# Mutating a nanobody against a DUF7659 family protein

Our target was a DUF7659 family protein from Pseudoalteromonas.

Target sequence: MSLQNYLNTPMGILYSEMGAFFSFSSEQFNKKKVENTIYVSLGAGLLVPKCNVKSFIEEFDKIKDAAIKQDIEDNGIDAIILRELSNYECFYTGEIEDCVEALKCYSITETQIYTVFNFHRE

Starting nanobody, numbered sequentially along the chain: QVQLVESGGGSVQAGGSLRLSCAASGYTRSVAIMGWFRQAPGKEREGVAALMTVFGKGYYADSVKGRFTVSLDNAKNTVYLQMNSLKPEDTALYYCAAFPRFFIYDEDYDDSGYWGQGTQVTVSA

Every structure and binding effect here was inferred by computation, and none was observed in an experiment.

## Phenylalanine in place of Ala50

We began in the binder's CDR2, and the short version for phenylalanine in place of Ala50 was likely worse binding. The alanine had nestled against the target's Phe22 and Phe24, and the mutant could not be placed reliably. There was probably too little room for another ring.

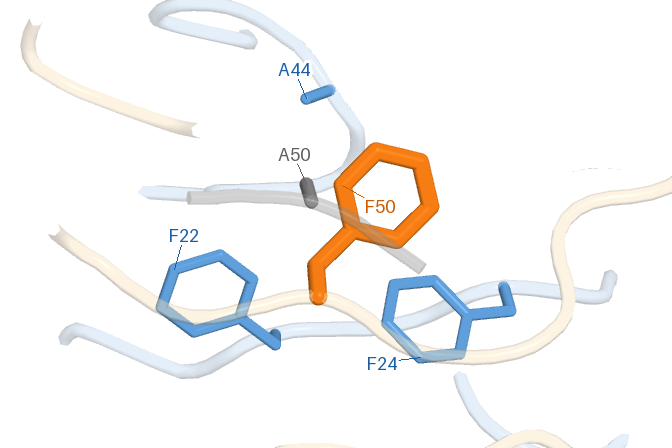
Phenylalanine in place of Ala50 beside target Phe22, Phe24 and Ala44, with the old side chain gray, the new one orange and the target's residues blue. Dashes in these pictures mark polar contacts in a single prediction; some don't hold up in repeat predictions, and the text doesn't count them.

## Arginine in place of Met52

The predicted effect on affinity of arginine in place of Met52, also in CDR2, was severely detrimental. Methionine had rested against the target's Tyr15 and Phe60, whereas the mutant gave no trustworthy complex. Presumably this greasy surface was a costly place to bury a charge.

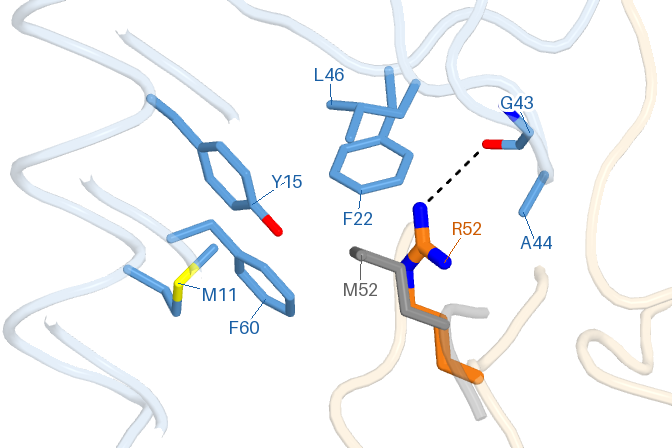
Arginine in place of Met52, with target residues including Met11, Tyr15, Leu46 and Phe60.

## Tryptophan in place of Tyr59

When tryptophan in place of Tyr59 was introduced into the baseline, our best design so far, predicted binding declined. This CDR2 tyrosine had sat among the target's aromatic Tyr15, Phe22 and Phe24. With tryptophan the binding mode became uncertain, perhaps because the larger ring system fitted poorly.

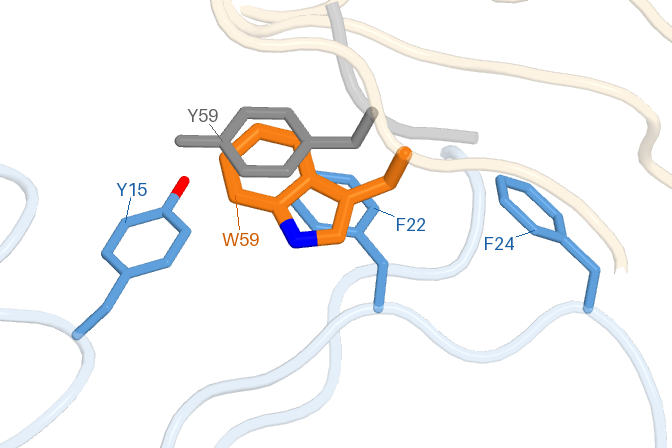
Tryptophan in place of Tyr59, with target Tyr15, Phe22 and Phe24.

## Lysine in place of Arg101

Over in CDR3, lysine in place of Arg101 likely made no difference to binding. Arginine had formed a salt bridge with the target's Asp61 while lying near the like-charged Lys64. Lysine lost the bridge and kept that neighbour, so the bridge may have contributed little. We kept arginine.

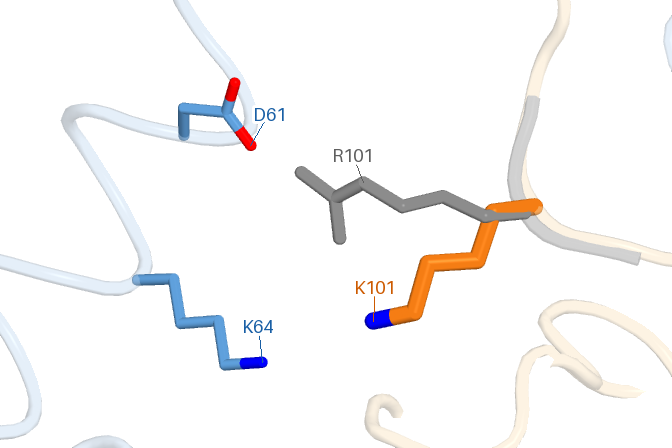
Lysine in place of Arg101, with target Asp61 and Lys64.

## Valine in place of Phe55

Back in CDR2, the computed effect of valine in place of Phe55 was beneficial. The ring had lain across the target's helical Leu7, Asn8 and Met11, while valine made a backbone hydrogen bond to the target's Gln4. A smaller side chain may have let the loop settle closer. This mutant became the baseline.

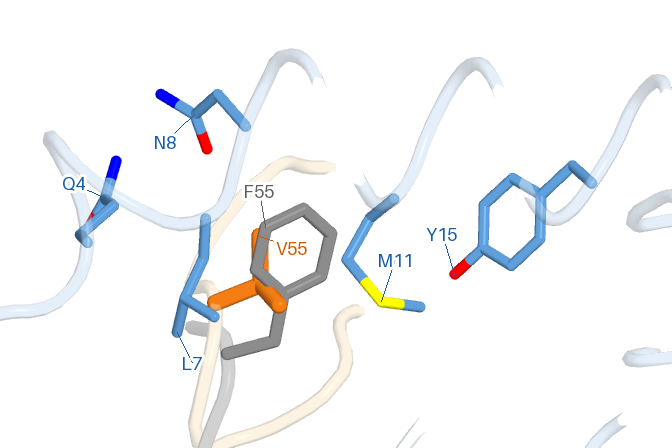
Valine in place of Phe55, with target Gln4, Leu7, Asn8, Met11 and Tyr15.

## Glycine in place of Val55

When glycine went in place of that new Val55, predicted binding fell sharply. Valine had offered a backbone hydrogen bond to the target's Gln4, but this mutant had no dependable placement. Glycine has a backbone too, so the trouble may have been a floppier loop or the missing nonpolar side chain.

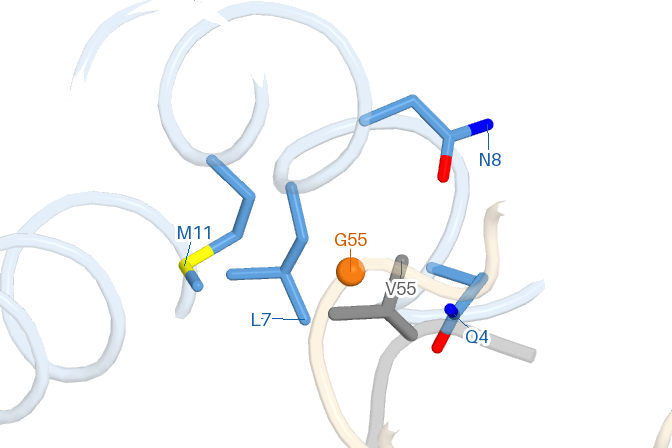
Glycine in place of Val55, with target Gln4, Leu7, Asn8 and Met11.

## Aspartate in place of Tyr59

The short version for aspartate in place of Tyr59 was likely no change. On the target, aspartate kept Phe22, gave up Tyr15 and Phe24, and formed a salt bridge with Lys32.

The whole binder also moved. Its Arg29 traded the target's Glu101 for a salt bridge with Glu84, its Met52 traded Met11 for Leu46, its Thr53 made a backbone hydrogen bond to Gln4, and its Ala75 left Tyr88. Gains seemingly balanced losses, and tyrosine stayed.

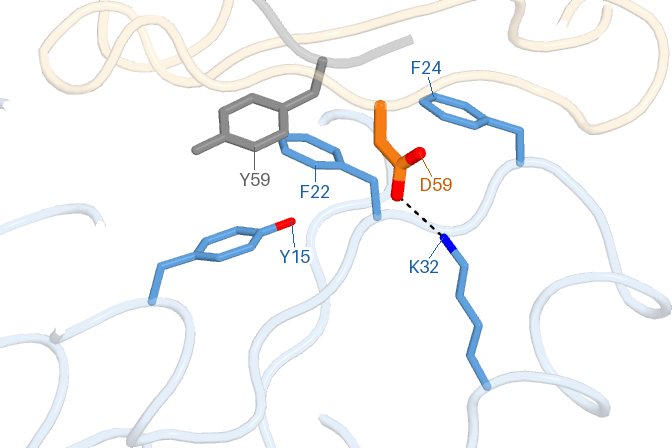
Aspartate in place of Tyr59, with target Tyr15, Phe22, Phe24 and Lys32.

## Methionine in place of Phe99

The modelled effect of methionine in place of Phe99, in CDR3, was strongly detrimental. Phenylalanine had covered the target's Gly43 and Ala44, and without it no convincing complex emerged. Such small residues leave a shallow surface, which a flat ring probably covered better than a flexible chain could.

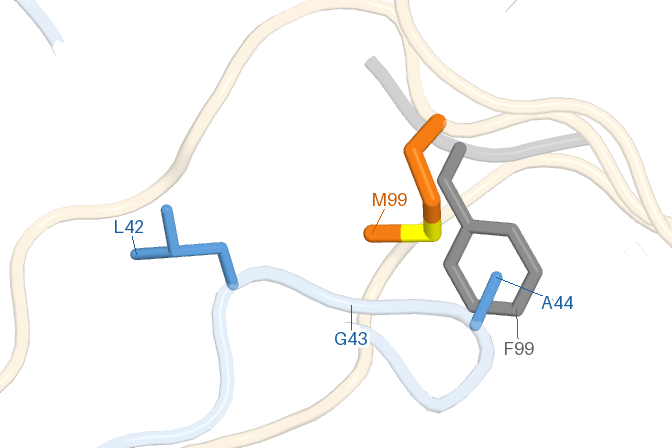
Methionine in place of Phe99, with target Leu42, Gly43 and Ala44.

## Glycine in place of Ile33, valine in place of Tyr59

When we introduced glycine in place of Ile33, in CDR1, together with valine in place of Tyr59, predicted binding dropped steeply. The isoleucine had touched the target's Gly43, Ala44 and Leu46, and the tyrosine its aromatic cluster. The mutant could not be positioned with confidence. Both mutations removed nonpolar surface, and we could not divide the blame.

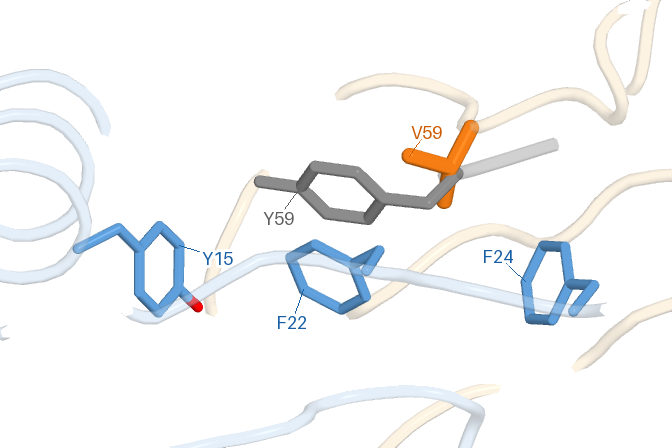
Valine in place of Tyr59, with target Tyr15, Phe22 and Phe24.

## Phenylalanine in place of Asp108

For phenylalanine in place of Asp108, in CDR3, the short version was likely much better binding. Aspartate had made no lasting contact, but the ring reached the target's Phe29, Tyr39 and Leu47.

Nearby, the binder's Ile104 now met the target's Val40, and its Tyr105 lay against the target's Ser41, with a hydrogen bond between their backbones. Although the binder's Met52 lost the target's Met11, replacing a charge with a ring apparently helped seat CDR3 along this strand. We carried the mutation forward.

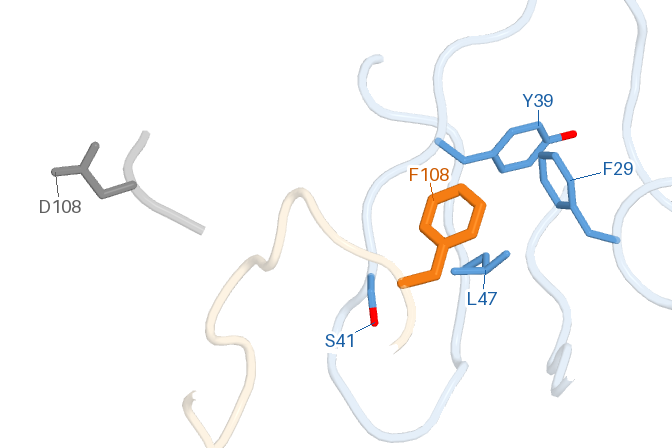
Phenylalanine in place of Asp108, with the old binder laid onto the new pose, beside target Phe29, Tyr39, Ser41 and Leu47.

## Threonine in place of Phe99

The expected effect on affinity of threonine in place of Phe99 was detrimental. Threonine still touched the target's Gly43 but lost Ala44. Among other rearrangements, the binder's Ile33 and Met52 picked up the target's Phe22, while its Tyr59 lost Phe24 and its Tyr105 stopped leaning on Ser41. Again, the ring seemed the better cover for this shallow patch.

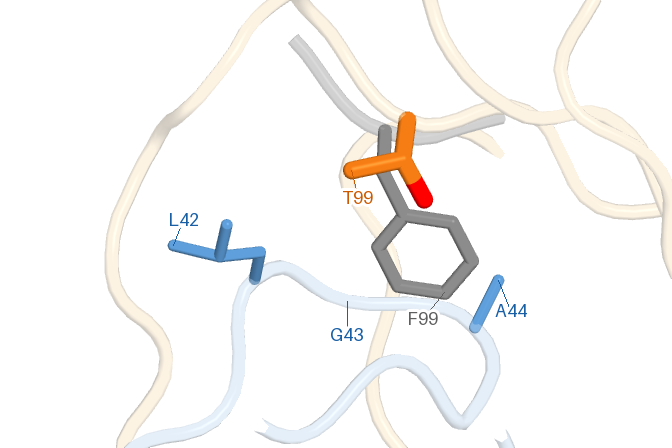
Threonine in place of Phe99, with target Leu42, Gly43 and Ala44.

## Isoleucine in place of Phe103

With isoleucine in place of Phe103, in CDR3, predicted binding held steady. Either side chain only grazed the target's Ser41 and Leu42, so there was probably little to gain or lose. The baseline stood.

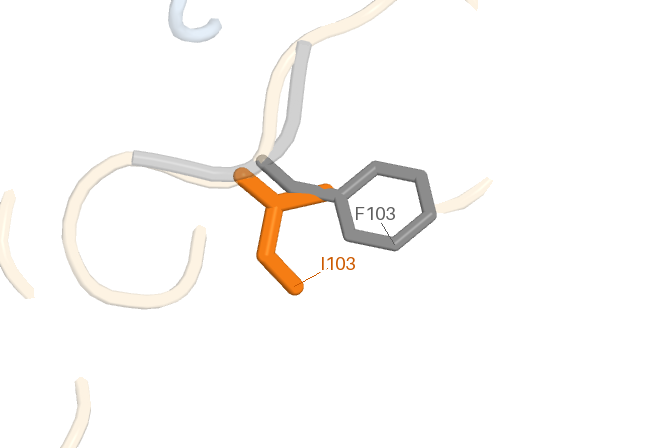
Isoleucine in place of Phe103, with no target residue close enough to be drawn.

## Glutamine in place of Tyr105

Glutamine in place of Tyr105, in CDR3, likely meant much worse binding. Tyrosine had stretched along the target's Ser41, Leu42 and Gly43, making its backbone hydrogen bond to Ser41. Glutamine kept none of this, which suggested that the ring had held the backbone in position.

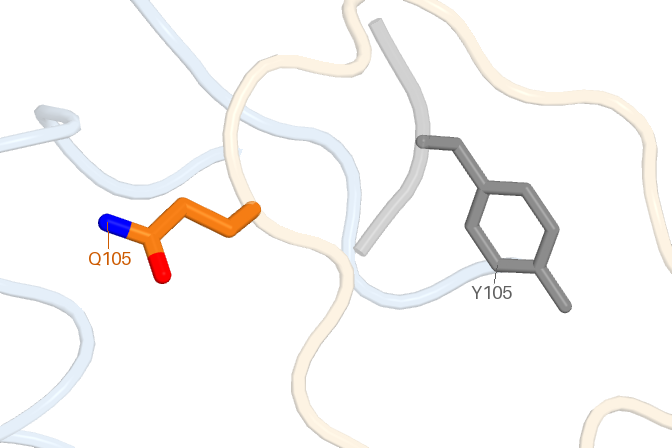
Glutamine in place of Tyr105, with the old binder laid onto the new pose and no target residue close enough to be drawn.

## Phenylalanine in place of Ile33, glutamine in place of Glu107

The joint effect of phenylalanine in place of Ile33 and glutamine in place of Glu107 was predicted to be detrimental. The CDR1 ring kept isoleucine's target partners, Leu42, Gly43, Ala44 and Leu46, while the CDR3 glutamine lost a faint contact with the target's Ser41.

Elsewhere, the binder's Phe37 lost Ala44, its Ala50 lost Phe22, and its Val55 lost the hydrogen bond to Gln4. The bulkier ring may have propped the surfaces apart, though neither mutation was tested alone.

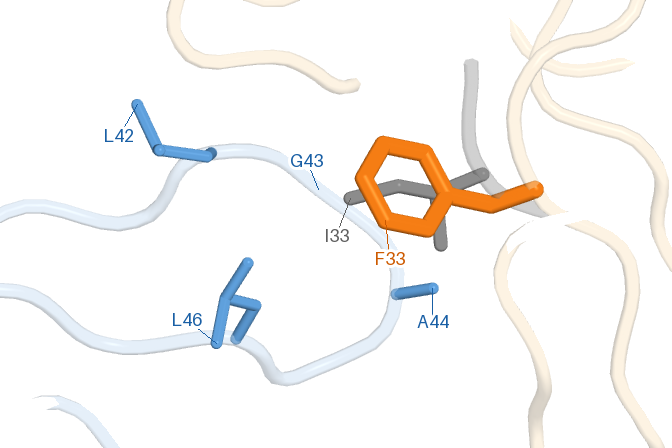
Phenylalanine in place of Ile33, with target Leu42, Gly43, Ala44 and Leu46.

## Threonine in place of Tyr59

When threonine was introduced in place of Tyr59, predicted binding declined dramatically, and no reliable arrangement replaced the contacts with the target's Tyr15, Phe22 and Phe24. Size alone could not explain this, since aspartate had been tolerated in an earlier baseline. Perhaps threonine neither filled the cluster as tyrosine did nor compensated with a salt bridge.

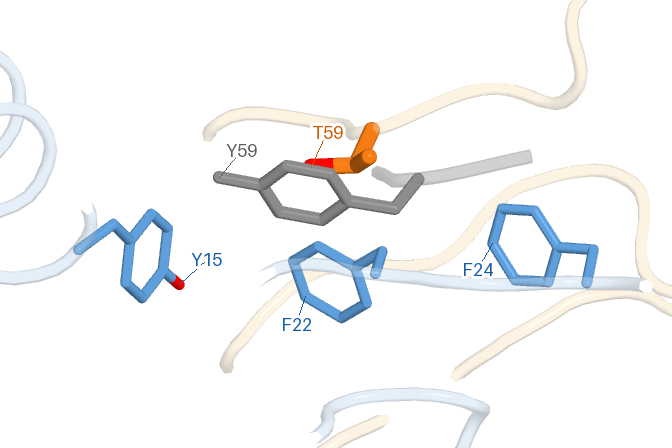
Threonine in place of Tyr59, with target Tyr15, Phe22 and Phe24.

## Alanine in place of Ile104

The short version for alanine in place of Ile104, in CDR3, was likely far worse binding. Isoleucine had reached the target's Val40 and Val53, and alanine held neither. The binder's Phe108 picked up Val53, but its Tyr105 lost Ser41, hydrogen bond included, along with Leu42. Isoleucine seemed to have anchored this stretch of loop.

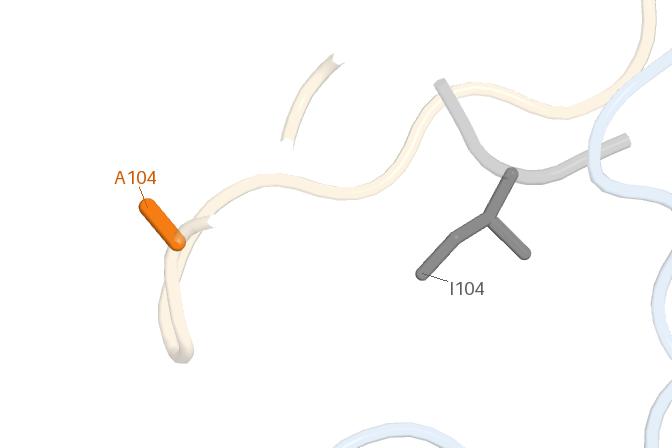
Alanine in place of Ile104, with the old binder laid onto the new pose and no target residue close enough to be drawn.

## Isoleucine in place of Val54, tyrosine in place of Glu107

The computed effect of isoleucine in place of Val54 with tyrosine in place of Glu107 was beneficial. In CDR2, isoleucine kept the target's Phe60 and Lys64 and added Leu3 and Leu7. In CDR3, tyrosine only brushed the target's Ser41, as glutamate had, and the binder's Phe108 lost the target's Phe29 and Leu47.

Fuller nonpolar contact at position 54 was a plausible cause, but removing a charge at 107 could also have mattered. Both mutations entered the baseline.

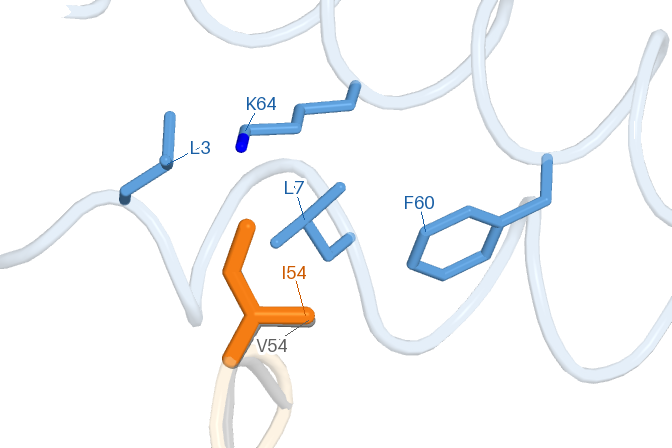
Isoleucine in place of Val54, with target Leu3, Leu7, Phe60 and Lys64.

## Isoleucine in place of Phe102, serine in place of Tyr107

When CDR3 received isoleucine in place of Phe102 and serine in place of Tyr107, predicted binding declined. Phenylalanine had nestled among the target's Leu42, Phe56, Ile57 and Phe60. Isoleucine merely skimmed Leu42, and serine made no stable contact.

The binder shifted, gaining some contact with the target's Phe60 and Met11 but losing the hydrogen bond to Gln4 and salt bridges to Glu101 and Asp61. An underfilled pocket was a reasonable suspect, although the two mutations could not be separated.

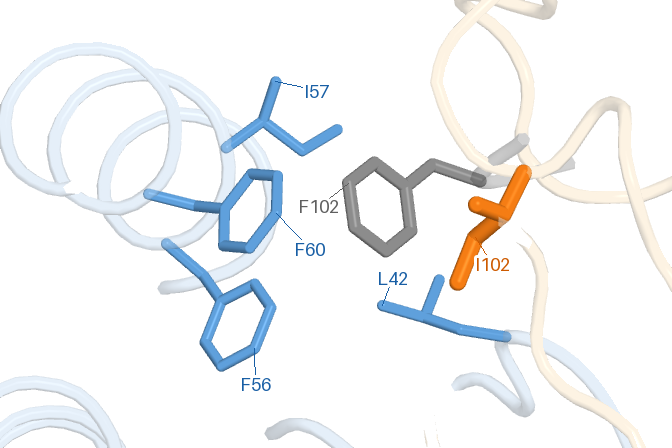
Isoleucine in place of Phe102, with target Leu42, Phe56, Ile57 and Phe60.

## What this target wants from a binder

The best design carried Ile54, Val55, Tyr107 and Phe108. It had a confidently modelled interface and was predicted to bind far better than the starting nanobody.

Final sequence: QVQLVESGGGSVQAGGSLRLSCAASGYTRSVAIMGWFRQAPGKEREGVAALMTIVGKGYYADSVKGRFTVSLDNAKNTVYLQMNSLKPEDTALYYCAAFPRFFIYDYFYDDSGYWGQGTQVTVSA

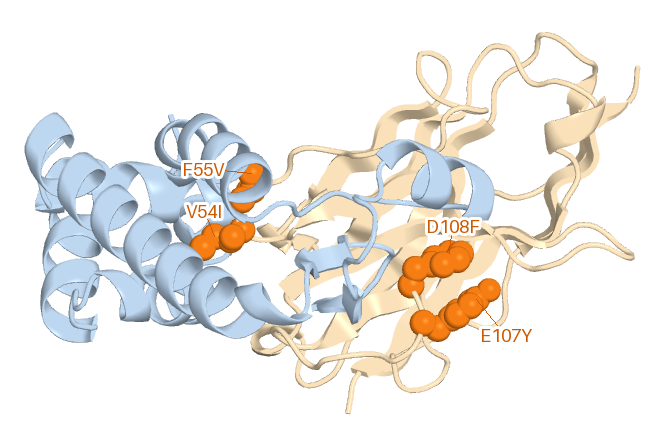
The final complex, with the target pale blue, the binder pale orange and the side chains that differ from the start as orange spheres.

The predictions favored a largely nonpolar interface. In the binder's CDR3, they favored rings at 99 and 105 along the target's Ser41 to Ala44, isoleucine at 104 against its Val40 and Val53, and probably a ring at 102 in the pocket by its Phe56 and Phe60. Phenylalanine at 108 brought the largest predicted gain, although its own contacts did not persist. Binder positions 101 and 103 tolerated conservative mutations.

In CDR2, the models preferred little bulk at 50, methionine over arginine at 52, and valine at 55 against the target's N-terminal helix. Isoleucine at 54 was favored in company with tyrosine at 107. Tyrosine at 59 suited the target's aromatic cluster, matched only by aspartate in a shifted pose. In CDR1, isoleucine at 33 was the safest choice, though never varied alone.

The predictions argued against burying a charge at 52, putting glycine at 55, crowding 50 or 59, and trimming the side chains that held CDR3 against the target's strand.